Engineer: A tyrosine on one of the target's strands offers a binder both a ring to lean on and a backbone to pair with. It belongs to a lipocalin-like domain-containing protein from Parabacteroides, with this sequence: MIKKNILGLLFLLSTLCLFNSCEDDPYYDDRYDLTSALCSGTWSETYTTNNGEDCYHVLSFYPDWTGSDYYEFYRGNILVRRTEEAFRWHWDDDNYYYPNSIYMDFPDGTYSYFEDIQIRGFQLRGILDEIDVILTME

The starting binder is a nanobody: EVQLVESGGGLVQPGGSLRLSCTASGMITRLLAMGWYRQAPGNQRELAATIYNDGSTEYADSVKGRFTISRDKNTVYLQMNSLKPEDTAVYYCHLLRLLPYGILVDYWGQGTQVTVSS

Predicted structure:
Amino acid sequence: MIKKNILGLLFLLSTLCLFNSCEDDPYYDDRYDLTSALCSGTWSETYTTNNGEDCYHVLSFYPDWTGSDYYEFYRGNILVRRTEEAFRWHWDDDNYYYPNSIYMDFPDGTYSYFEDIQIRGFQLRGILDEIDVILTME
Amino acid sequence: EVQLVESGGGLVQPGGSLRLSCTASGMITRLLAMGWYRQAPGNQRELAATIYNDGSTEYADSVKGRFTISRDKNTVYLQMNSLKPEDTAVYYCHLLRLLPYGILVDYWGQGTQVTVSS
């Protein structure tokens, strides 16, 4: 019985997630709540690249284990490039240093590791490809 | 560690064709683009063609209509048709990674010589 892990968002996730524990299992409760929170919004940041382009970055995770990695790049006030790429993602249960870690598989054969994921308020924090990041819910 | 291995260069007559390939190996995190730059003796390295992760492409004006870039997973190809002596250069495979907070990292192959001469 999964009584503590059911949130308003989760009914679709119940077909894709392990939710057959009704006992106090902190790992599964944290993982289920974290998955629900990760999928509940879009996460964005803005910055300037080392080549001087301004970037608007949006990262989205969906309950069907897909996601979207979206970028807009500006040089001055002029949009010079826009990209969007779908990805698949999975929790990485073999990472004992960072138990709340995922990897993201992209169609081009590349990947990303997003490790030590924490969601607090409107902020998504973690280590993305070895760099500490903070993204904000939109 | 990312490694880039080019092949397909060589000597060809004007009007001929060559197909370059480049395979990226190693543990490759997120990348933005793969492509080809070229450098003739005495010149700066310049873009020939790039393909972005969303499939969009960019070509130098000097090669448009003659060169076609394509990609299959971690391998990028440059089909070079109607080659001219001016295309003679070392062609370098290029990989552009985008790390968080806008850190762009360039990776370069060792280069493959293309010579167009009669």

Analyst: That is target Y111. Binder M27 and T29 rest against it, while binder R30 pairs with its backbone and forms salt bridges with target D69 and E85. All structures and binding changes here are computed, with no measurement behind them.

Engineer: Does G26->R + M27->N + T29->R, in CDR1, improve recognition of the target?

Analyst: Yes, predicted recognition improves greatly, making this the incumbent. The pose shifts, and R29, where threonine touched target Y111 and D129, takes on R30's role: bridging to target D69 and E85, lying against F106 and pairing with Y111's backbone. Binder N27 exchanges packing on Y111 for hydrogen bonds to the target backbone at G109 and Y111. Binder R26 reaches target Y113, where glycine had no steady contact, and binder R97 gains a salt bridge to target D129. Arginine plausibly suits this acidic surface, but the credit is shared.

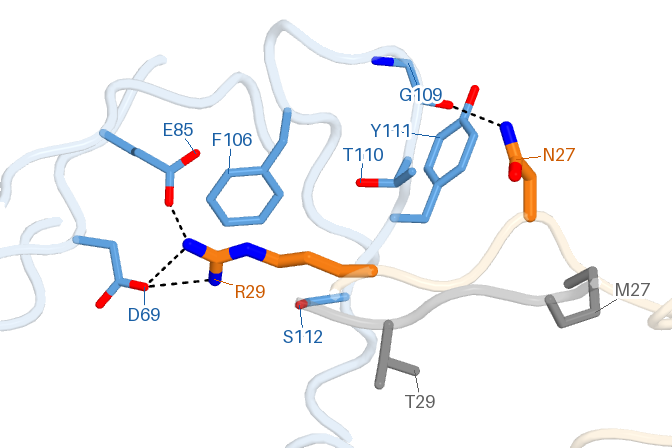
T29->R and M27->N, with old side chains gray, new ones orange, and target residues including D69, E85 and Y111 blue. Each close-up shows one of several predicted models, with close polar atoms joined by dashes; the text goes by what most predictions agree on, which may be fewer bonds.

Engineer: Is G102->Q, in CDR3, affinity-enhancing, affinity-reducing or neutral?

Analyst: Affinity-enhancing, by prediction, so it is kept. In the incumbent, the glycine has no lasting contact. Glutamine hydrogen-bonds to target Y47 and fits against Y47, T49 and F73, probably helping because it has both reach and a polar tip.

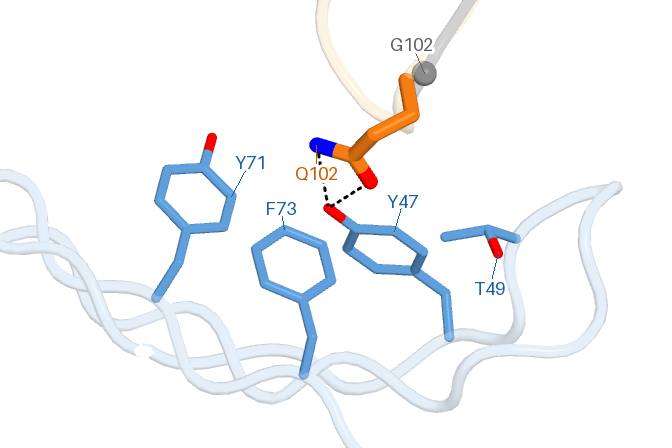
G102->Q with target Y47, T49, Y71 and F73.

Engineer: Briefly, R30->Y and binding?

Analyst: A large predicted impairment, so the incumbent stands. This CDR1 arginine forms a salt bridge with target D69, whereas tyrosine only grazes D69 and its surroundings. Binder P100 also loses its packing. A neutral ring seems a poor substitute for positive charge beside that acid.

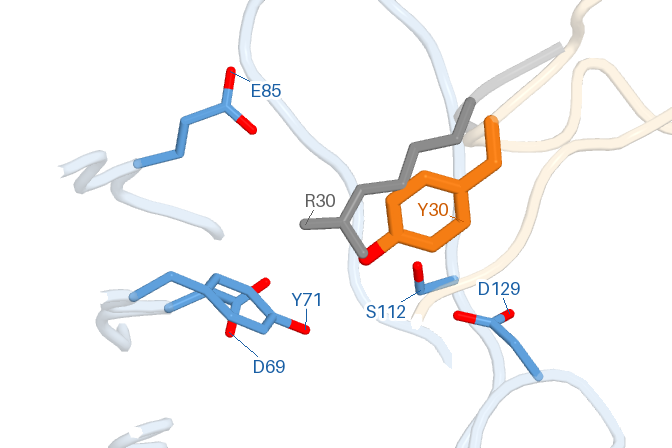
R30->Y with target D69, Y71, S112 and D129.

Engineer: Would N27->M be a step backward?

Analyst: No, the prediction is more like standing still, and N27 stays. Methionine gives up the hydrogen bond to target G109 but lies against Y111 and retains the backbone pairing with it. That pairing may matter more than which of these side chains is present.

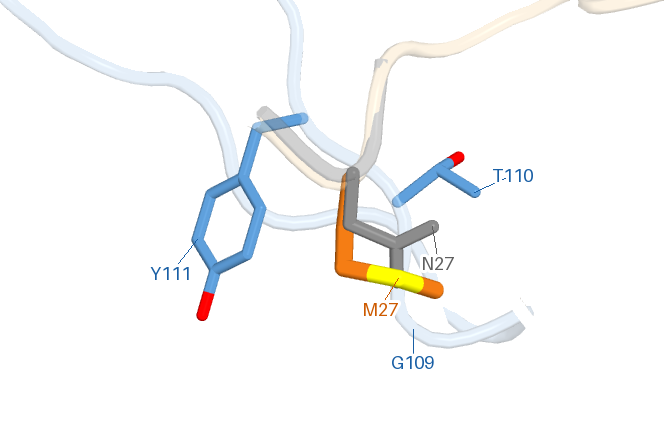
N27->M with target G109, T110 and Y111.

Engineer: Would I28->V + L31->I + V105->A likely compromise the binder's hold?

Analyst: Unlikely; the hold is expected to tighten, and all three join the incumbent. In CDR1, position 28 only brushes target T110 and Y111, and as valine Y113 too. Position 31 and CDR3's position 105 make no steady contact before or after. The contacts don't explain the gain.

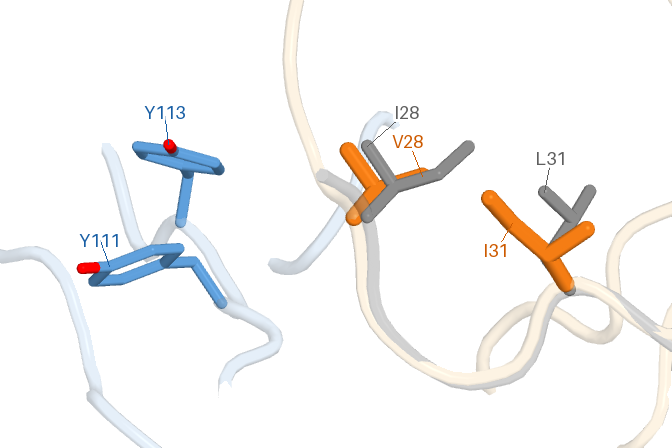
I28->V and L31->I with target Y111 and Y113.

Engineer: Does R26->H + R97->S + P100->F confer better recognition?

Analyst: No, predicted recognition worsens sharply, and the set is dropped. In the incumbent, R26 touches target Y113, while in CDR3, R97 pairs with target D129 and P100 nestles against target L128, D129 and I131. The variant cannot be placed reliably, so lost charge and added bulk are only possible causes.

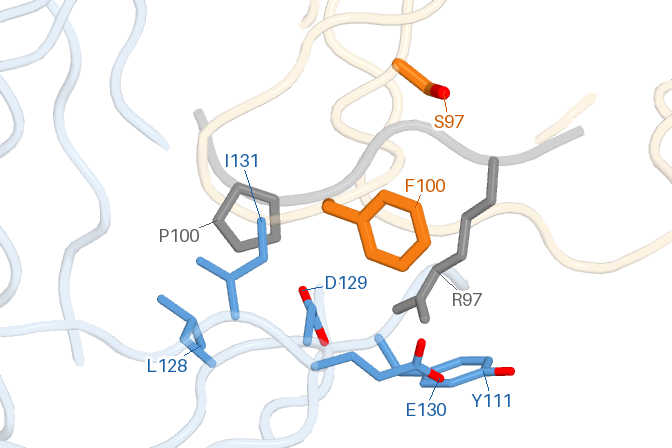
P100->F and R97->S with target L128, D129 and I131.

Engineer: How would you classify R26->G alone?

Analyst: Strongly affinity-reducing in the prediction, so R26 remains. Glycine removes the side chain lying on target Y113, and no dependable pose emerges. Arginine can stack its flat, charged end on an aromatic ring, which may help anchor CDR1.

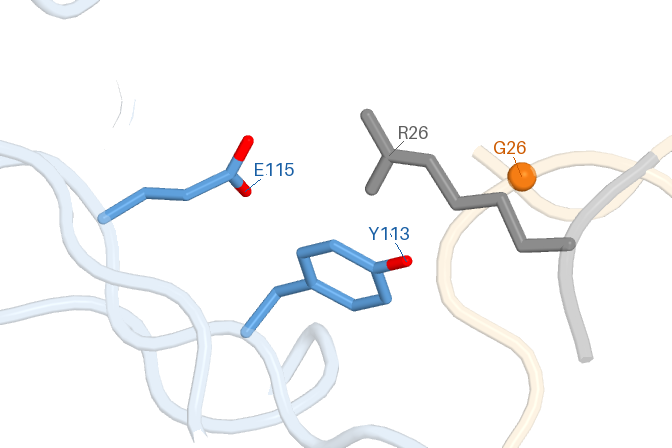
R26->G laid onto the earlier design's pose, with target Y113 and E115.

Engineer: In brief, what does R29->D do to binding?

Analyst: It severely impairs modelled binding and is discarded. The variant's placement is uncertain, but aspartate would put negative charge where arginine bridges target D69 and E85. Repulsion is a likely reason, along with less side chain to lay against target F106.

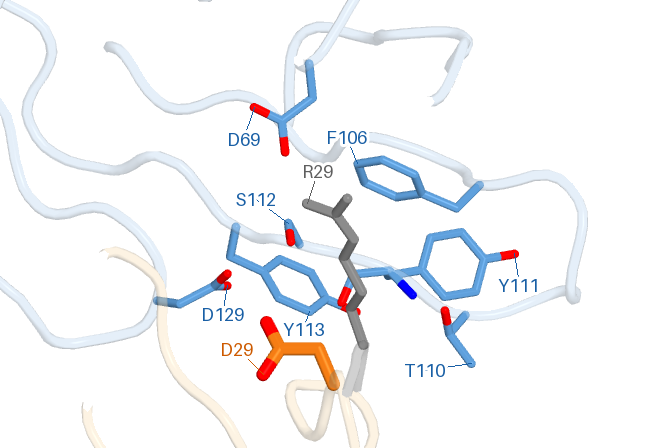
R29->D laid onto the earlier design's pose, with target D69, F106 and Y111.

Engineer: Would L99->Q set this binder back?

Analyst: Yes, predicted binding worsens greatly, so the leucine stays. It sits in CDR3 against target I131, and with glutamine there is no trustworthy pose. A polar amide presumably makes a poor partner for that hydrophobic side chain.

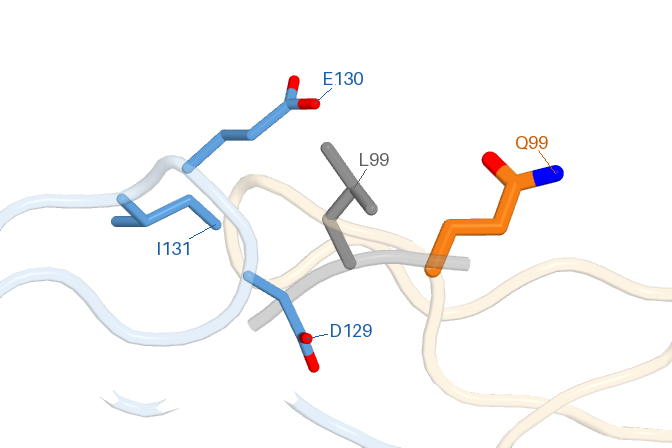
L99->Q with target D129, E130 and I131.

Engineer: Is R26->I + N27->L + R29->N likely to compromise the hold?

Analyst: Yes, the computed loss is large, and the incumbent is unchanged. All three new residues touch target Y111, and both backbone pairings with it survive. However, binder position 26 leaves target Y113, and position 29 loses its salt bridges to target D69 and E85. Backbone pairing and packing apparently cannot make up for the two arginines.

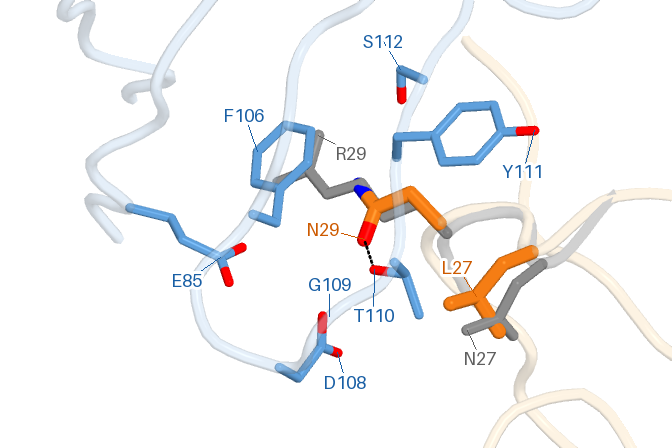
R29->N and N27->L with target E85, F106, G109 and Y111.

Engineer: Does R26->Q + R29->M + L99->G improve recognition?

Analyst: No, it is predicted to be far worse and is not kept. Binder positions 26 and 99 let go of target Y113 and I131, and uncharged M29 lies by target D129 and E130 instead of D69 and E85. The pose shifts, with binder R30 pairing with target Y111 again. These losses come together, so no single mutation takes the blame.

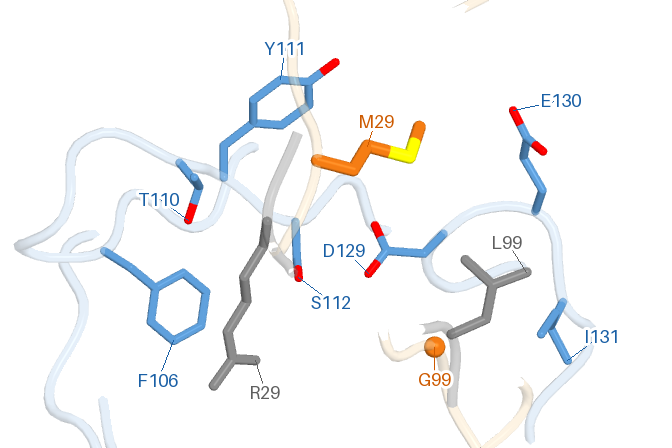
R29->M and L99->G with target Y111, D129, E130 and I131.

Engineer: Classify V28->T + Y101->D + Q102->K: enhancing, reducing or neutral?

Analyst: Predicted affinity is much reduced, so the incumbent stays. Binder Y101 hydrogen-bonds to target E45 and spreads over Y47, I131 and V133, while aspartate keeps only I131. Binder K102 gains a salt bridge to target E45 but lacks glutamine's hydrogen bond to Y47. Position 28 remains marginal. The pose also moves, breaking CDR1 contacts, and the new charge pair seemingly cannot compensate.

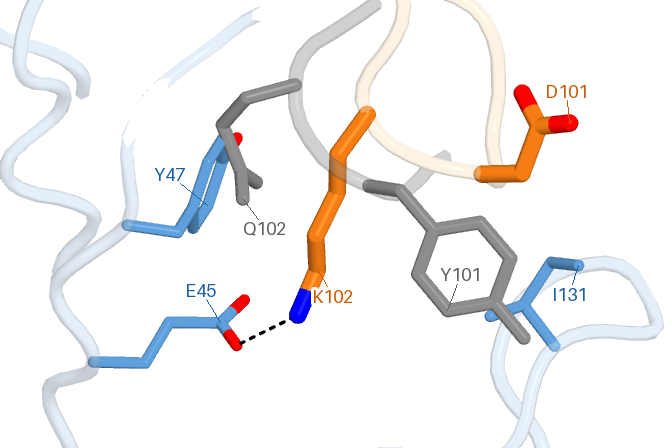
Y101->D and Q102->K with target E45, Y47 and I131, the old binder laid onto the new pose.

Engineer: Briefly, R97->H + P100->M + Y107->H and binding?

Analyst: Heavily impaired, by prediction, and none is adopted. These mutations disturb binder R97's salt bridge to target D129, P100's fit against target L128 and I131, and Y107's hydrogen bond to target E130. Losing proline may also loosen CDR3, but without a credible pose the cause is unresolved.

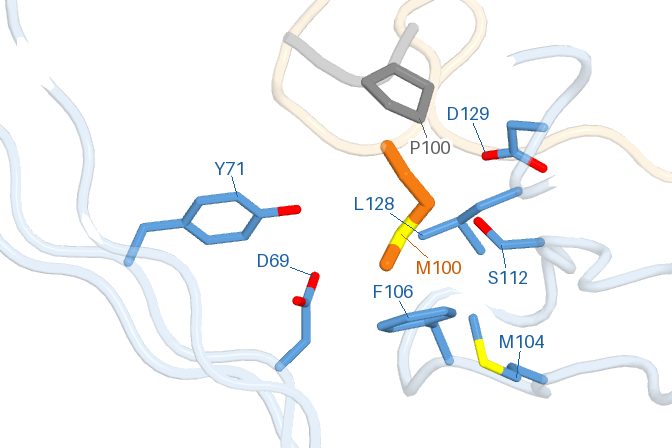
P100->M with target Y71, F106, L128 and D129.

Engineer: Would R30->Y + P100->D + Y107->R be a step backward?

Analyst: Yes, a long one in predicted binding, so it is rejected. Binder Y30 trades the salt bridge with target D69 for a hydrogen bond to Y71. Binder D100 leaves target L128 and I131 to hydrogen-bond with Y47 and Y71, close to the like charge of E45. Binder R107 replaces a hydrogen bond to target E130 with a salt bridge, and binder R97 switches there from D129. Repulsion and lost contacts may outweigh the new bonds.

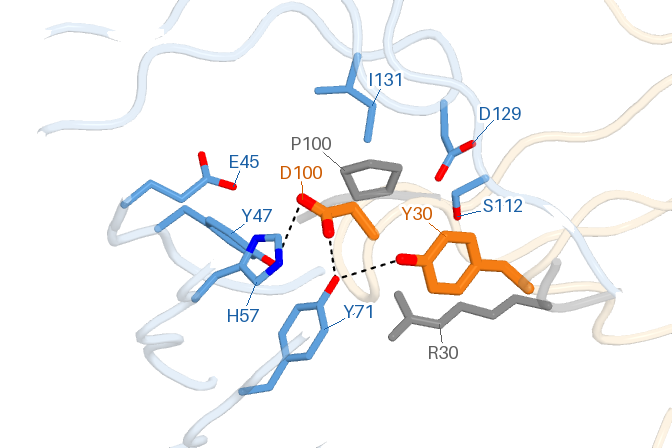
P100->D and R30->Y with target E45, Y47, Y71 and D129.

Engineer: Would R26->G + N27->M + R29->T likely loosen the hold?

Analyst: Yes, the expected loss is large, and the incumbent is retained. With these starting residues restored, G26 has no steady contact, M27 packs against target Y111 and Y113 without the backbone pairing, and T29 hydrogen-bonds to target D129 rather than bridging D69 and E85. Binder R97 and L99 lose their partners too. The other retained mutations appear unable to carry the interface alone.

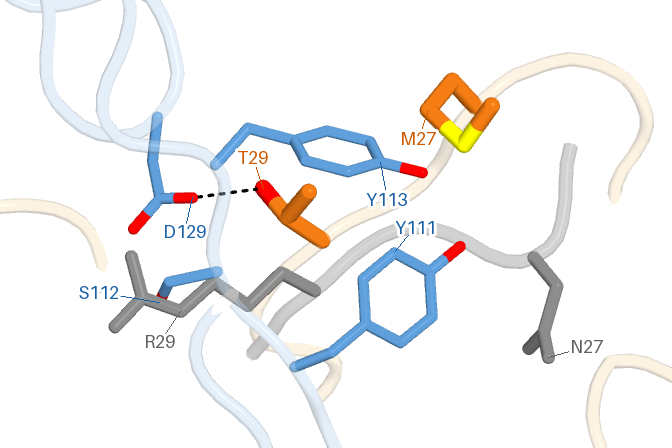
R29->T and N27->M with target Y111, Y113 and D129, the old binder laid onto the new pose.

Engineer: Which design is best overall?

Analyst: The one carrying G26->R + M27->N + I28->V + T29->R + L31->I + G102->Q + V105->A. It has a confidently modelled interface and far better predicted binding than the start: EVQLVESGGGLVQPGGSLRLSCTASRNVRRILAMGWYRQAPGNQRELAATIYNDGSTEYADSVKGRFTISRDKNTVYLQMNSLKPEDTAVYYCHLLRLLPYQILADYWGQGTQVTVSS

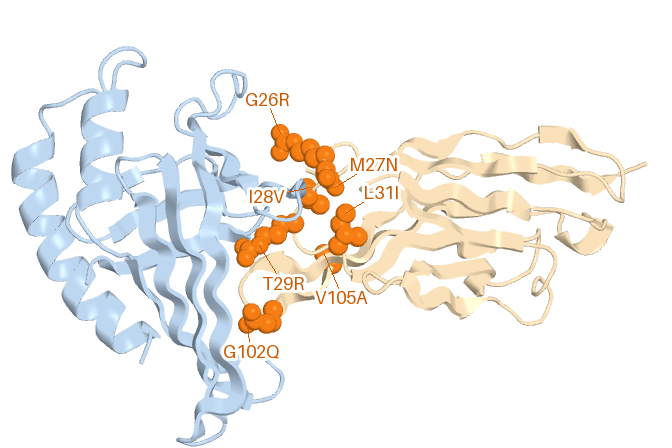
The final complex, with the target pale blue, the binder pale orange, and side chains that differ from the start as orange spheres.

Engineer: What does this target want from a binder?

Analyst: In CDR1, the predictions favor arginine at 26 against target Y113, at 29 against D69 and E85, and at 30 against D69, each supported by a single mutation. Binder positions 27 and 29 pair with target Y111's backbone, and 27 accepts asparagine or methionine.

In CDR3, they favor hydrophobic leucine at 99 against target I131 and glutamine at 102 reaching target Y47. Binder R97's charge, P100's compact ring and the aromatic Y101 and Y107 also look worth keeping, though that evidence comes only from combined mutations. The predictions argue against removing those arginines, placing acids near the target's acids, or trading hydrophobic packing around target I131 for polar groups.